# Fitting a nanobody to MazF

How can a binder cover a surface where greasy side chains, charged groups and bare backbone lie side by side? That is the problem posed by this site on MazF, the MazE/toxin transcriptional modulator from Cyanobacterium aponinum. All structures and outcomes here are model predictions, and experiments might disagree.

Target: MSDFDVFPRQGEIYLCRASKQSGDTKKRPVVVVSLDVRNQYSSTVLVVPFSSFIEGIENNPCRVLVKKGEGGLMVDSVAMADLITNIKKNYLESSVYGVISQSYLTKIQRAISLSMGVFL

Starting nanobody: QVQLVESGGGLVQAGGSLRLSCGASGTTDGINSVGWYRQASGKQRELVASIYSNGVIRYADSVKGRFTISRDNAKNTVYLQMNSLKPEDTAVYYCKAKENLEGGKLDYWGQGTQVTVSS

Modelled complex:
Amino acid sequence: MSDFDVFPRQGEIYLCRASKQSGDTKKRPVVVVSLDVRNQYSSTVLVVPFSSFIEGIENNPCRVLVKKGEGGLMVDSVAMADLITNIKKNYLESSVYGVISQSYLTKIQRAISLSMGVFL
Amino acid sequence: QVQLVESGGGLVQAGGSLRLSCGASGTTDGINSVGWYRQASGKQRELVASIYSNGVIRYADSVKGRFTISRDNAKNTVYLQMNSLKPEDTAVYYCKAKENLEGGKLDYWGQGTQVTVSS
Repeated sequence: MSDFDVFPRQGEIYLCRASKQSGDTKKRPVVVVSLDVRNQYSSTVLVVPFSSFIEGIENNPCRVLVKKGEGGLMVDSVAMADLITNIKKNYLESSVYGVISQSYLTKIQRAISLSMGVFL
Repeated sequence: QVQLVESGGGLVQAGGSLRLSCGASGTTDGINSVGWYRQASGKQRELVASIYSNGVIRYADSVKGRFTISRDNAKNTVYLQMNSLKPEDTAVYYCKAKENLEGGKLDYWGQGTQVTVSS
């Protein structure tokens, strides 16, 4: 049974398949950042991946530290806004992992804008 | 590790109200969300409402404005206030808790409570 209403919604965190290229078999959390109208009608969504590797975060303003517990994350994690990615919806697990707070979503949106040279 | 007990179901006339309770016991500190699901006879179980540990709330479109989910952390209890009930709200209502794990999650289900709305 799926927590998925009809489509993934902006601000939702899902576990996503890791790339086999790295040999990493762990599922990785991503946050959906695309608009819900796109999320509803496209076969793909835009996501920002998280990493538990937090070294050097202060030197990259396109990365947002998200504290353990926020959005259900089990460890301090870095939202890598500069690695925003278009992925197929069926790569997301069918059950929502968590939902990020509006304050963190706003920080991530600003980091995405910055990575494109737009200063908000 | 988490046990859920629903209560508050029953028979009510259309337009009436009920409040469901989901009491949680056991080790609850890893629970990221608690939600209510319902299953009408012959239909798939569907999400009704969820509340997340960071306070975010989600509702199914069919219940928005009529149902309110809330939580009392001191009692480890989540409530579903159901107002303006309609016959199509008749279902078995289940509480579900999700425990997040690194790279995964575990679901815990209650046994369900019947809600019957008569016209």

Numbering is sequential along each chain. Substitutions are always in the binder, and each variant is compared with the parent sequence, the best design so far.

## 1. Positions 52, 98 and 103

Do Tyr52→Arg, Lys98→Met and Gly103→Val make a stronger or weaker binder? Much weaker, the model predicts, with no reliable pose. In the parent, CDR2's Tyr52 rests on target Val96, Gly98 and Val99, while CDR3's Lys98 pairs with target Asp3. Losing either could matter.

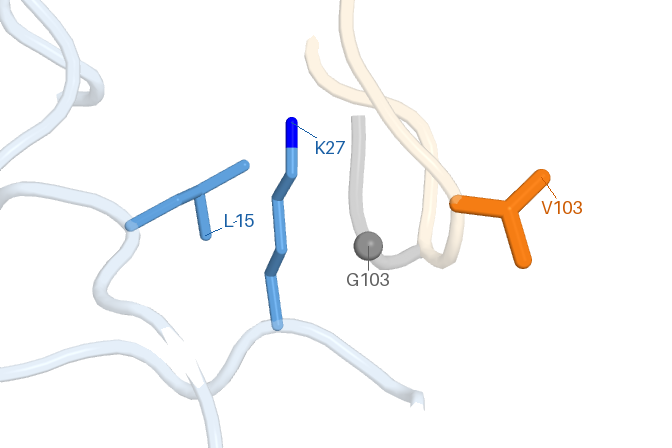
Gly103→Val overlaid on the parent pose, with the old residue gray, the new orange, and target Leu15 and Lys27 blue. Throughout, dashed lines are the polar contacts of just the one model drawn; the description keeps to bonds found in a majority of the models.

## 2. Positions 100, 101 and 105

Do Asn100→Phe, Leu101→Met and Lys105→Trp in CDR3 improve or spoil binding? They spoil predicted binding badly, leaving the placement uncertain. Phenylalanine cannot reproduce Asn100's hydrogen bonds to the backbone of target Gly72 and Tyr97, nor tryptophan Lys105's salt bridge to target Glu93.

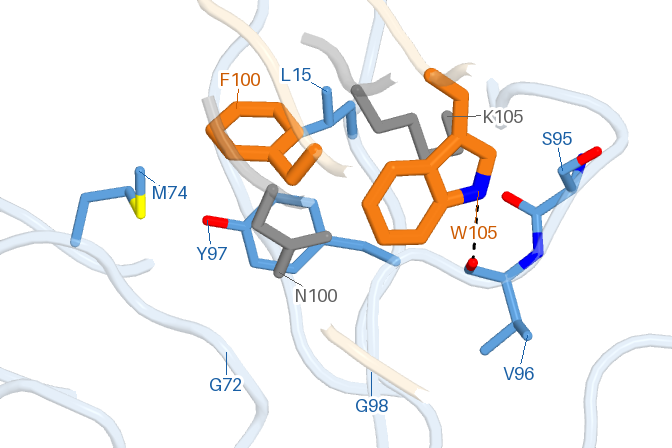
Lys105→Trp and Asn100→Phe near target Gly72, Ser95 and Tyr97.

## 3. Position 52

Is Tyr52→Asn harmful or helpful to the complex? Very harmful in the prediction, which finds no dependable pose. This lone substitution suggests that the target's Val96–Gly98–Val99 patch needs a broad ring, which a small polar amide cannot replace.

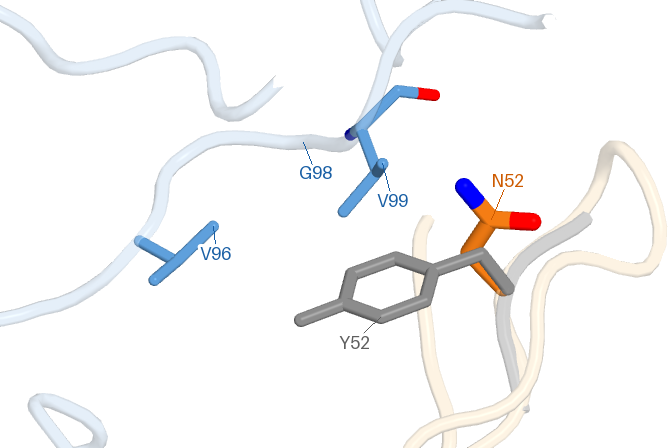
Tyr52→Asn overlaid on the parent pose by target Val96, Gly98 and Val99.

## 4. Positions 100, 101 and 103

With Asn100→Lys, Leu101→Lys and Gly103→Ser, would the binder hold on more firmly? No, far less firmly by prediction, and without a settled pose. Binder residue 101 bonds through its backbone and Gly103 only grazes the target, so Asn100's lost amide is the likeliest cause.

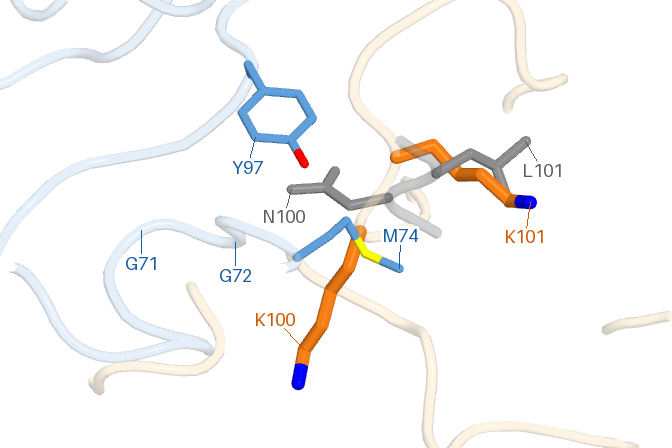
Leu101→Lys and Asn100→Lys near target Gly72, Met74 and Tyr97.

## 5. Position 32

Does Asn32→Asp in CDR1 give a stronger or weaker binder? Stronger, as modelled, and this becomes the parent sequence. Asn32 lay against target Gly72 and bonded to target Tyr97's backbone; aspartate only brushes them. Binder Lys98 shifts its backbone partner from target Val96 to Tyr97. These contacts do not readily explain the gain.

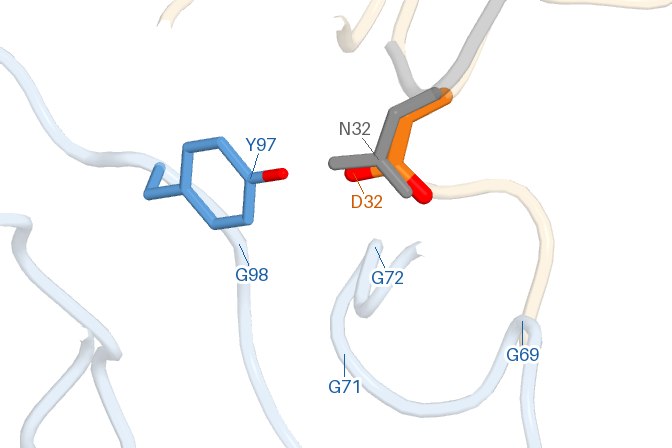
Asn32→Asp beside target Gly72 and Tyr97.

## 6. Positions 98, 103 and 105

Do Lys98→Asn, Gly103→Tyr and Lys105→Gln tend to improve or spoil binding? Seemingly neither, by prediction, so the parent stays. Asn98 loses the bond to target Tyr97, and Gln105 trades the target Glu93 salt bridge for a bond to target Val96's backbone. Tyr103 gains packing against target Lys26, perhaps offsetting the losses.

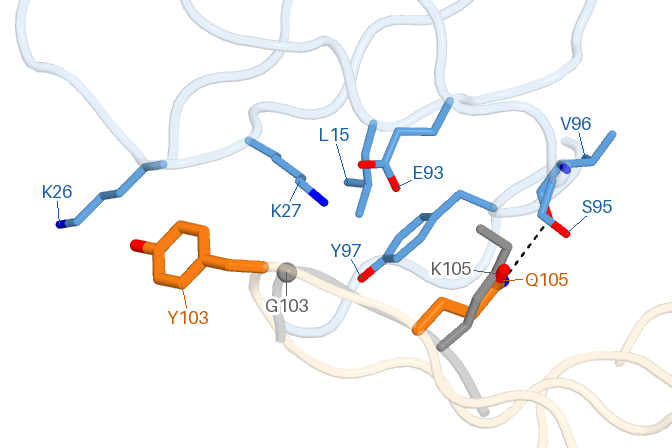
Lys105→Gln and Gly103→Tyr near target Lys26, Glu93, Val96 and Tyr97.

## 7. Positions 96, 102 and 104

Are Lys96→His, Glu102→Asp and Gly104→Asn in CDR3 harmful or helpful? Very harmful to the modelled complex, whose pose becomes unreliable. None of the original residues makes more than a glancing contact, so the contacts leave this unexplained.

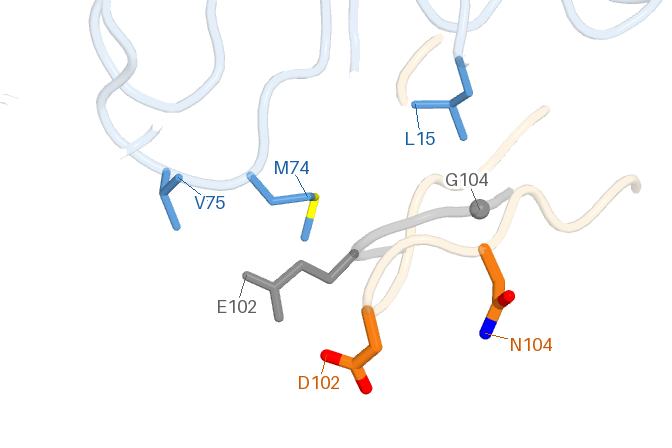
Glu102→Asp and Gly104→Asn overlaid on the parent pose near target Leu15, Met74 and Val75.

## 8. Positions 52, 100 and 104

Would Tyr52→Ile, Asn100→Ile and Gly104→Leu tighten the hold? No, the predicted hold is far looser, with no credible pose. Isoleucine offers neither Tyr52's flat face nor Asn100's hydrogen bonds, so hydrophobicity alone seems insufficient.

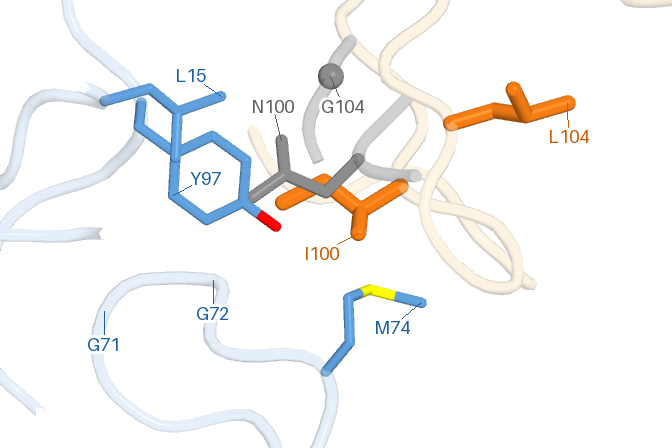
Gly104→Leu and Asn100→Ile overlaid on the parent pose near target Leu15, Gly72 and Tyr97.

## 9. Positions 96, 104 and 105

With Lys96→Ser, Gly104→Arg and Lys105→Ser, is the binder stronger or weaker? Weaker, in the model. Lys105 reached target Glu93 and lay along target Ser95 to Tyr97; serine, probably too short, just grazes Ser95. Neither other substitution adds a firm contact, and binder Lys98 loses its bond to target Tyr97.

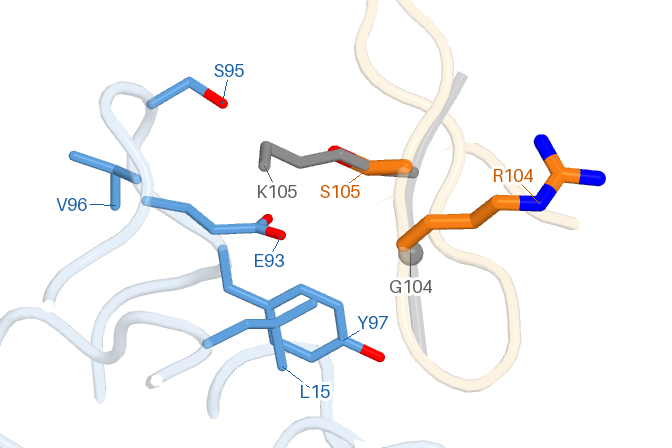
Lys105→Ser and Gly104→Arg near target Leu15, Glu93, Ser95 and Tyr97.

## 10. Positions 101, 104 and 105

Do Leu101→Arg, Gly104→Ser and Lys105→Gln improve or spoil binding? They improve predicted binding, and all pass into the parent sequence. Gln105 gives up the salt bridge but bonds to target Ser95's backbone and still packs against target Tyr97. Arg101 keeps the backbone bond to Tyr97, while Ser104 makes little contact. Binder Asn100 and Glu102 now meet target Met74, and binder Asp32 bonds to target Gly72, suggesting a better-seated interface.

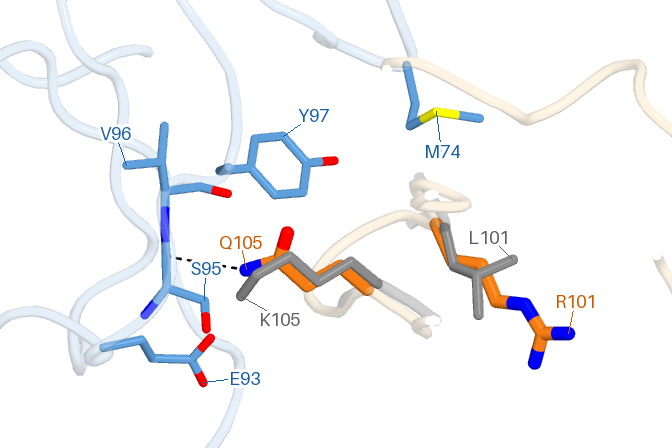
Lys105→Gln and Leu101→Arg near target Met74, Ser95 and Tyr97.

## 11. Positions 32, 96 and 101

Are Asp32→Asn, Lys96→Arg and Arg101→Lys harmful or helpful? Helpful, by prediction, and all are carried forward. Arg96 forms a salt bridge with target Asp3 where lysine had no steady contact, and binder Lys98 joins it. Restored Asn32 bonds to target Tyr97's backbone instead of Gly72's, while Lys101 keeps its backbone bond. The charge pairing is a plausible cause, though no substitution is tested alone.

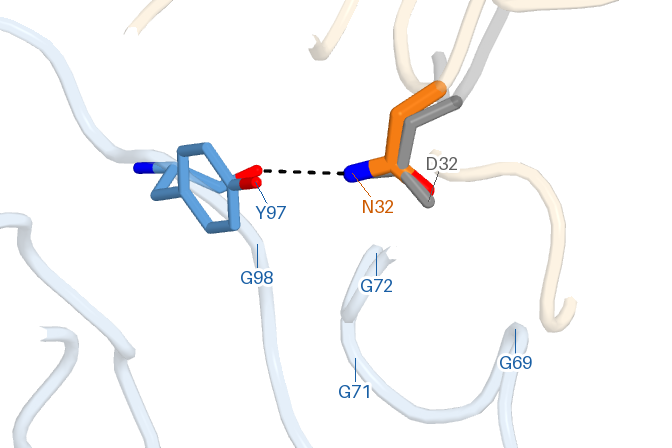
Asp32→Asn beside target Gly72 and Tyr97.

## 12. Positions 98, 100 and 101

Would Lys98→Tyr, Asn100→Val and Lys101→Tyr give a firmer grip? No, the computed grip is far weaker and the pose uncertain. The variant removes both a positive partner for target Asp3 and the amide linking target Gly72 and Tyr97.

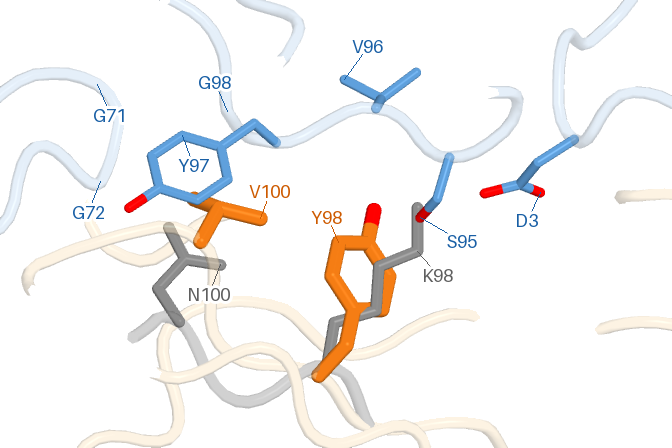
Asn100→Val and Lys98→Tyr overlaid on the parent pose near target Asp3, Gly72 and Tyr97.

## 13. Positions 32, 54 and 59

Do Asn32→Ser, Asn54→Asp and Tyr59→Ser make a stronger or weaker binder? Much weaker in the prediction, with no trustworthy pose. CDR2's Asn54 bonds to target Glu70 and target Val99's backbone. Aspartate cannot donate such bonds and may repel Glu70, though the other substitutions could contribute.

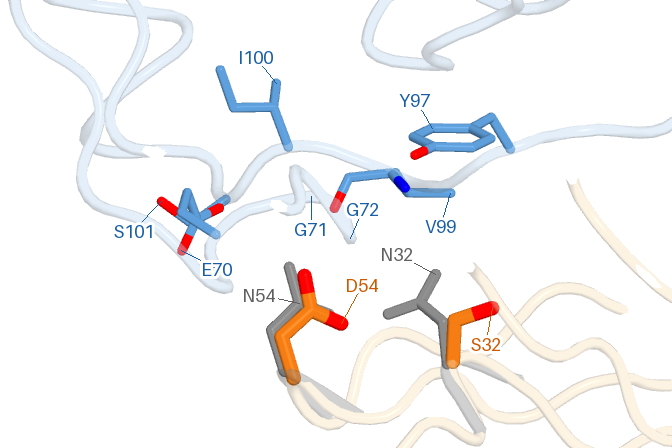
Asn54→Asp and Asn32→Ser overlaid on the parent pose near target Glu70, Tyr97 and Val99.

## 14. Positions 54, 58 and 103

Do Asn54→Asp, Arg58→Ser and Gly103→Ser improve or spoil binding? They severely spoil modelled binding, and no clear pose emerges. Aspartate again would face target Glu70, while serine cannot keep the salt bridge between CDR2's Arg58 and target Glu12. Both changes plausibly disfavor an acidic surface.

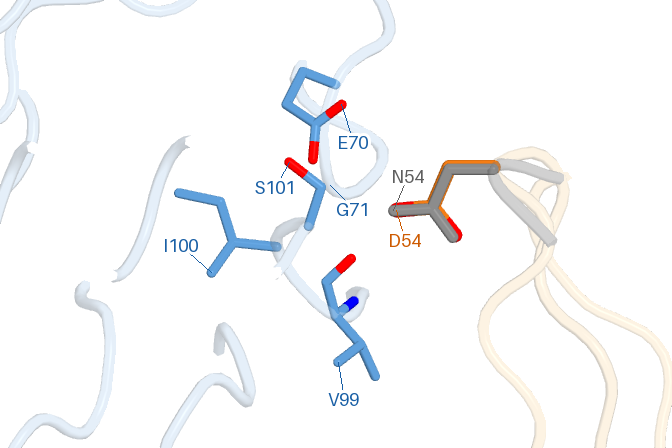
Asn54→Asp overlaid on the parent pose near target Glu70 and Val99.

## 15. Position 59

Is Tyr59→Phe in CDR2 harmful or helpful? Neither; it is predicted to be roughly neutral, and the parent stays. Neither ring steadily touches the target, so the hydroxyl seems dispensable. Binder Tyr37 and Lys98 lose their links to target Asp3 without evident cost.

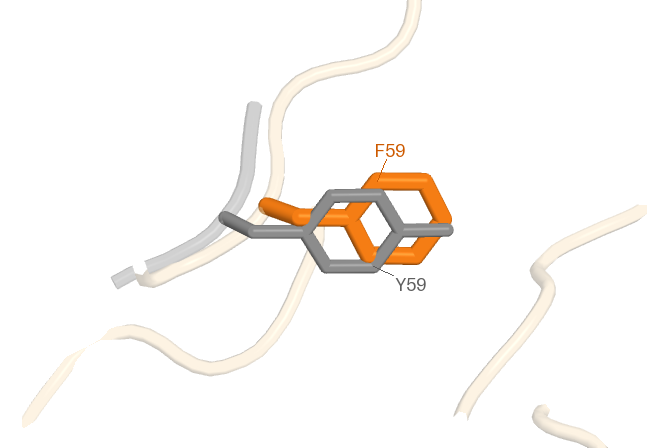
Tyr59→Phe, with no target residue close enough to draw.

## 16. Positions 53, 96 and 105

Would Ser53→Arg, Arg96→Lys and Gln105→Lys hold the target more firmly? No, far less firmly, the model says. Lys105 regains target Glu93 but forfeits glutamine's hydrogen bonds to target Ser95, Val96 and Tyr97. Lys96 loses target Asp3, and CDR2's Arg53 finds no partner. One salt bridge apparently cannot repay these losses.

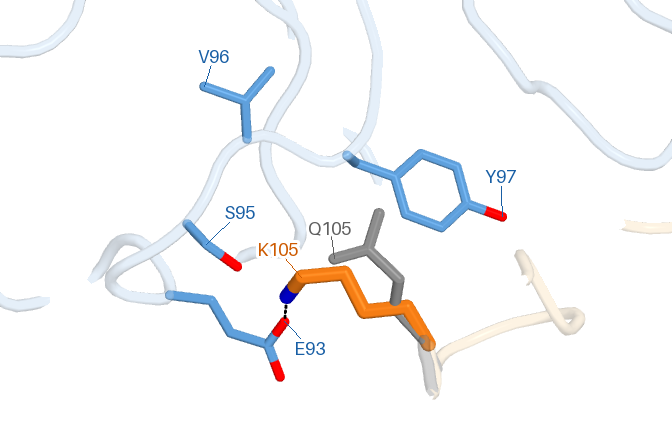
Gln105→Lys near target Glu93, Ser95, Val96 and Tyr97.

## 17. Positions 52, 59 and 103

With Tyr52→Ala, Tyr59→Ser and Gly103→Arg, is the binder stronger or weaker? Far weaker as computed, and not reliably placed. Alanine is too small to cover the target's valine patch, and Arg103 may bring positive charge near target Lys27.

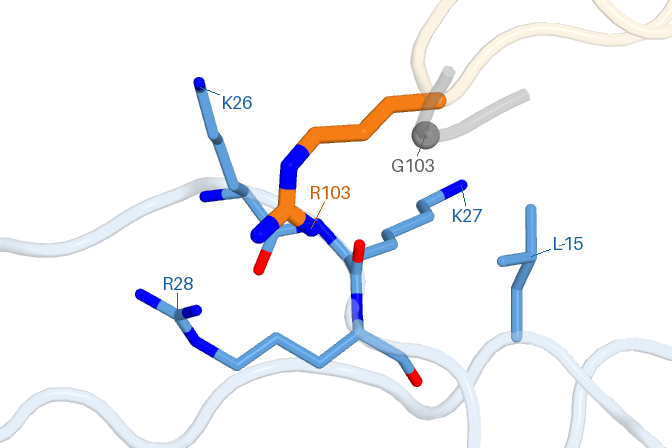
Gly103→Arg overlaid on the parent pose near target Leu15, Lys26, Lys27 and Arg28.

## 18. Positions 32, 98 and 102

Do Asn32→Asp, Lys98→Phe and Glu102→Asp improve or spoil binding? They greatly spoil predicted binding, leaving the pose in doubt. Asp32 helped an earlier parent, so suspicion falls on Phe98, which cannot bond to target Asp3, Ser95 or Val96, or on Asp102, shared with variant 7.

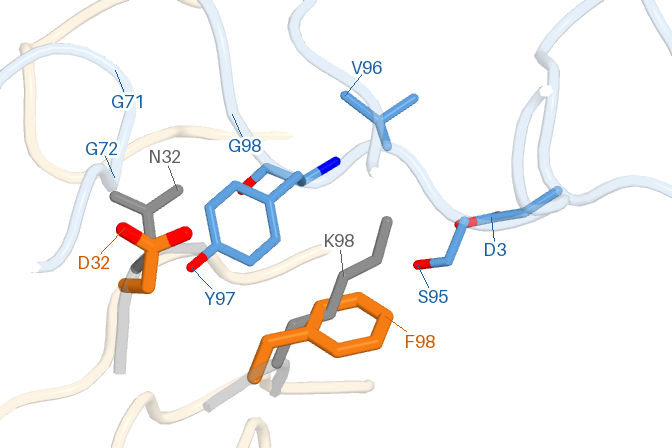
Asn32→Asp and Lys98→Phe overlaid on the parent pose near target Asp3, Ser95, Val96 and Tyr97.

## What this target wants

Variant 11 is best overall, with a confidently modelled interface and far better predicted binding than the start. It carries Lys96→Arg, Leu101→Lys, Gly104→Ser and Lys105→Gln.

Final nanobody: QVQLVESGGGLVQAGGSLRLSCGASGTTDGINSVGWYRQASGKQRELVASIYSNGVIRYADSVKGRFTISRDNAKNTVYLQMNSLKPEDTAVYYCRAKENKEGSQLDYWGQGTQVTVSS

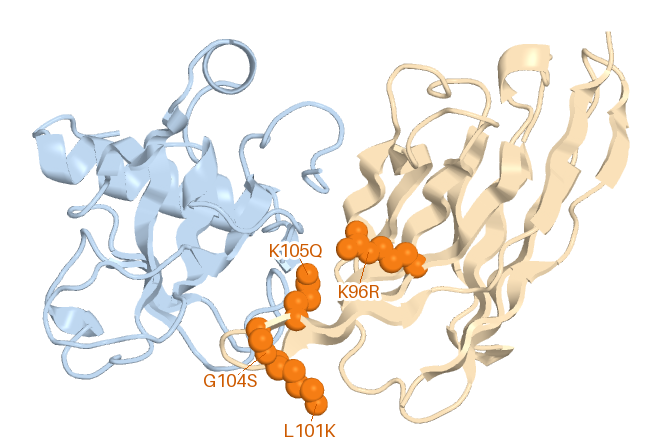
The final complex, with the target pale blue, the binder pale orange and changed side chains as orange spheres.

The predictions favor a binder that covers the target's Val96–Gly98–Val99 patch with Tyr52 and satisfies the nearby target backbone with amides at binder positions 32, 54, 100 and 105. They favor positive residues opposite the target's acids: Arg96 and Lys98 for Asp3, and Arg58 for Glu12. Binder position 101 bonds through its backbone and accepts leucine, arginine or lysine.

They disfavor replacing binder Tyr52 or Asn100, placing aspartate at 54 or 102, putting large hydrophobic residues at 98, and shortening 105 to serine. Of these warnings, only the one for Tyr52 rests on a lone substitution; the others are inferred from combinations.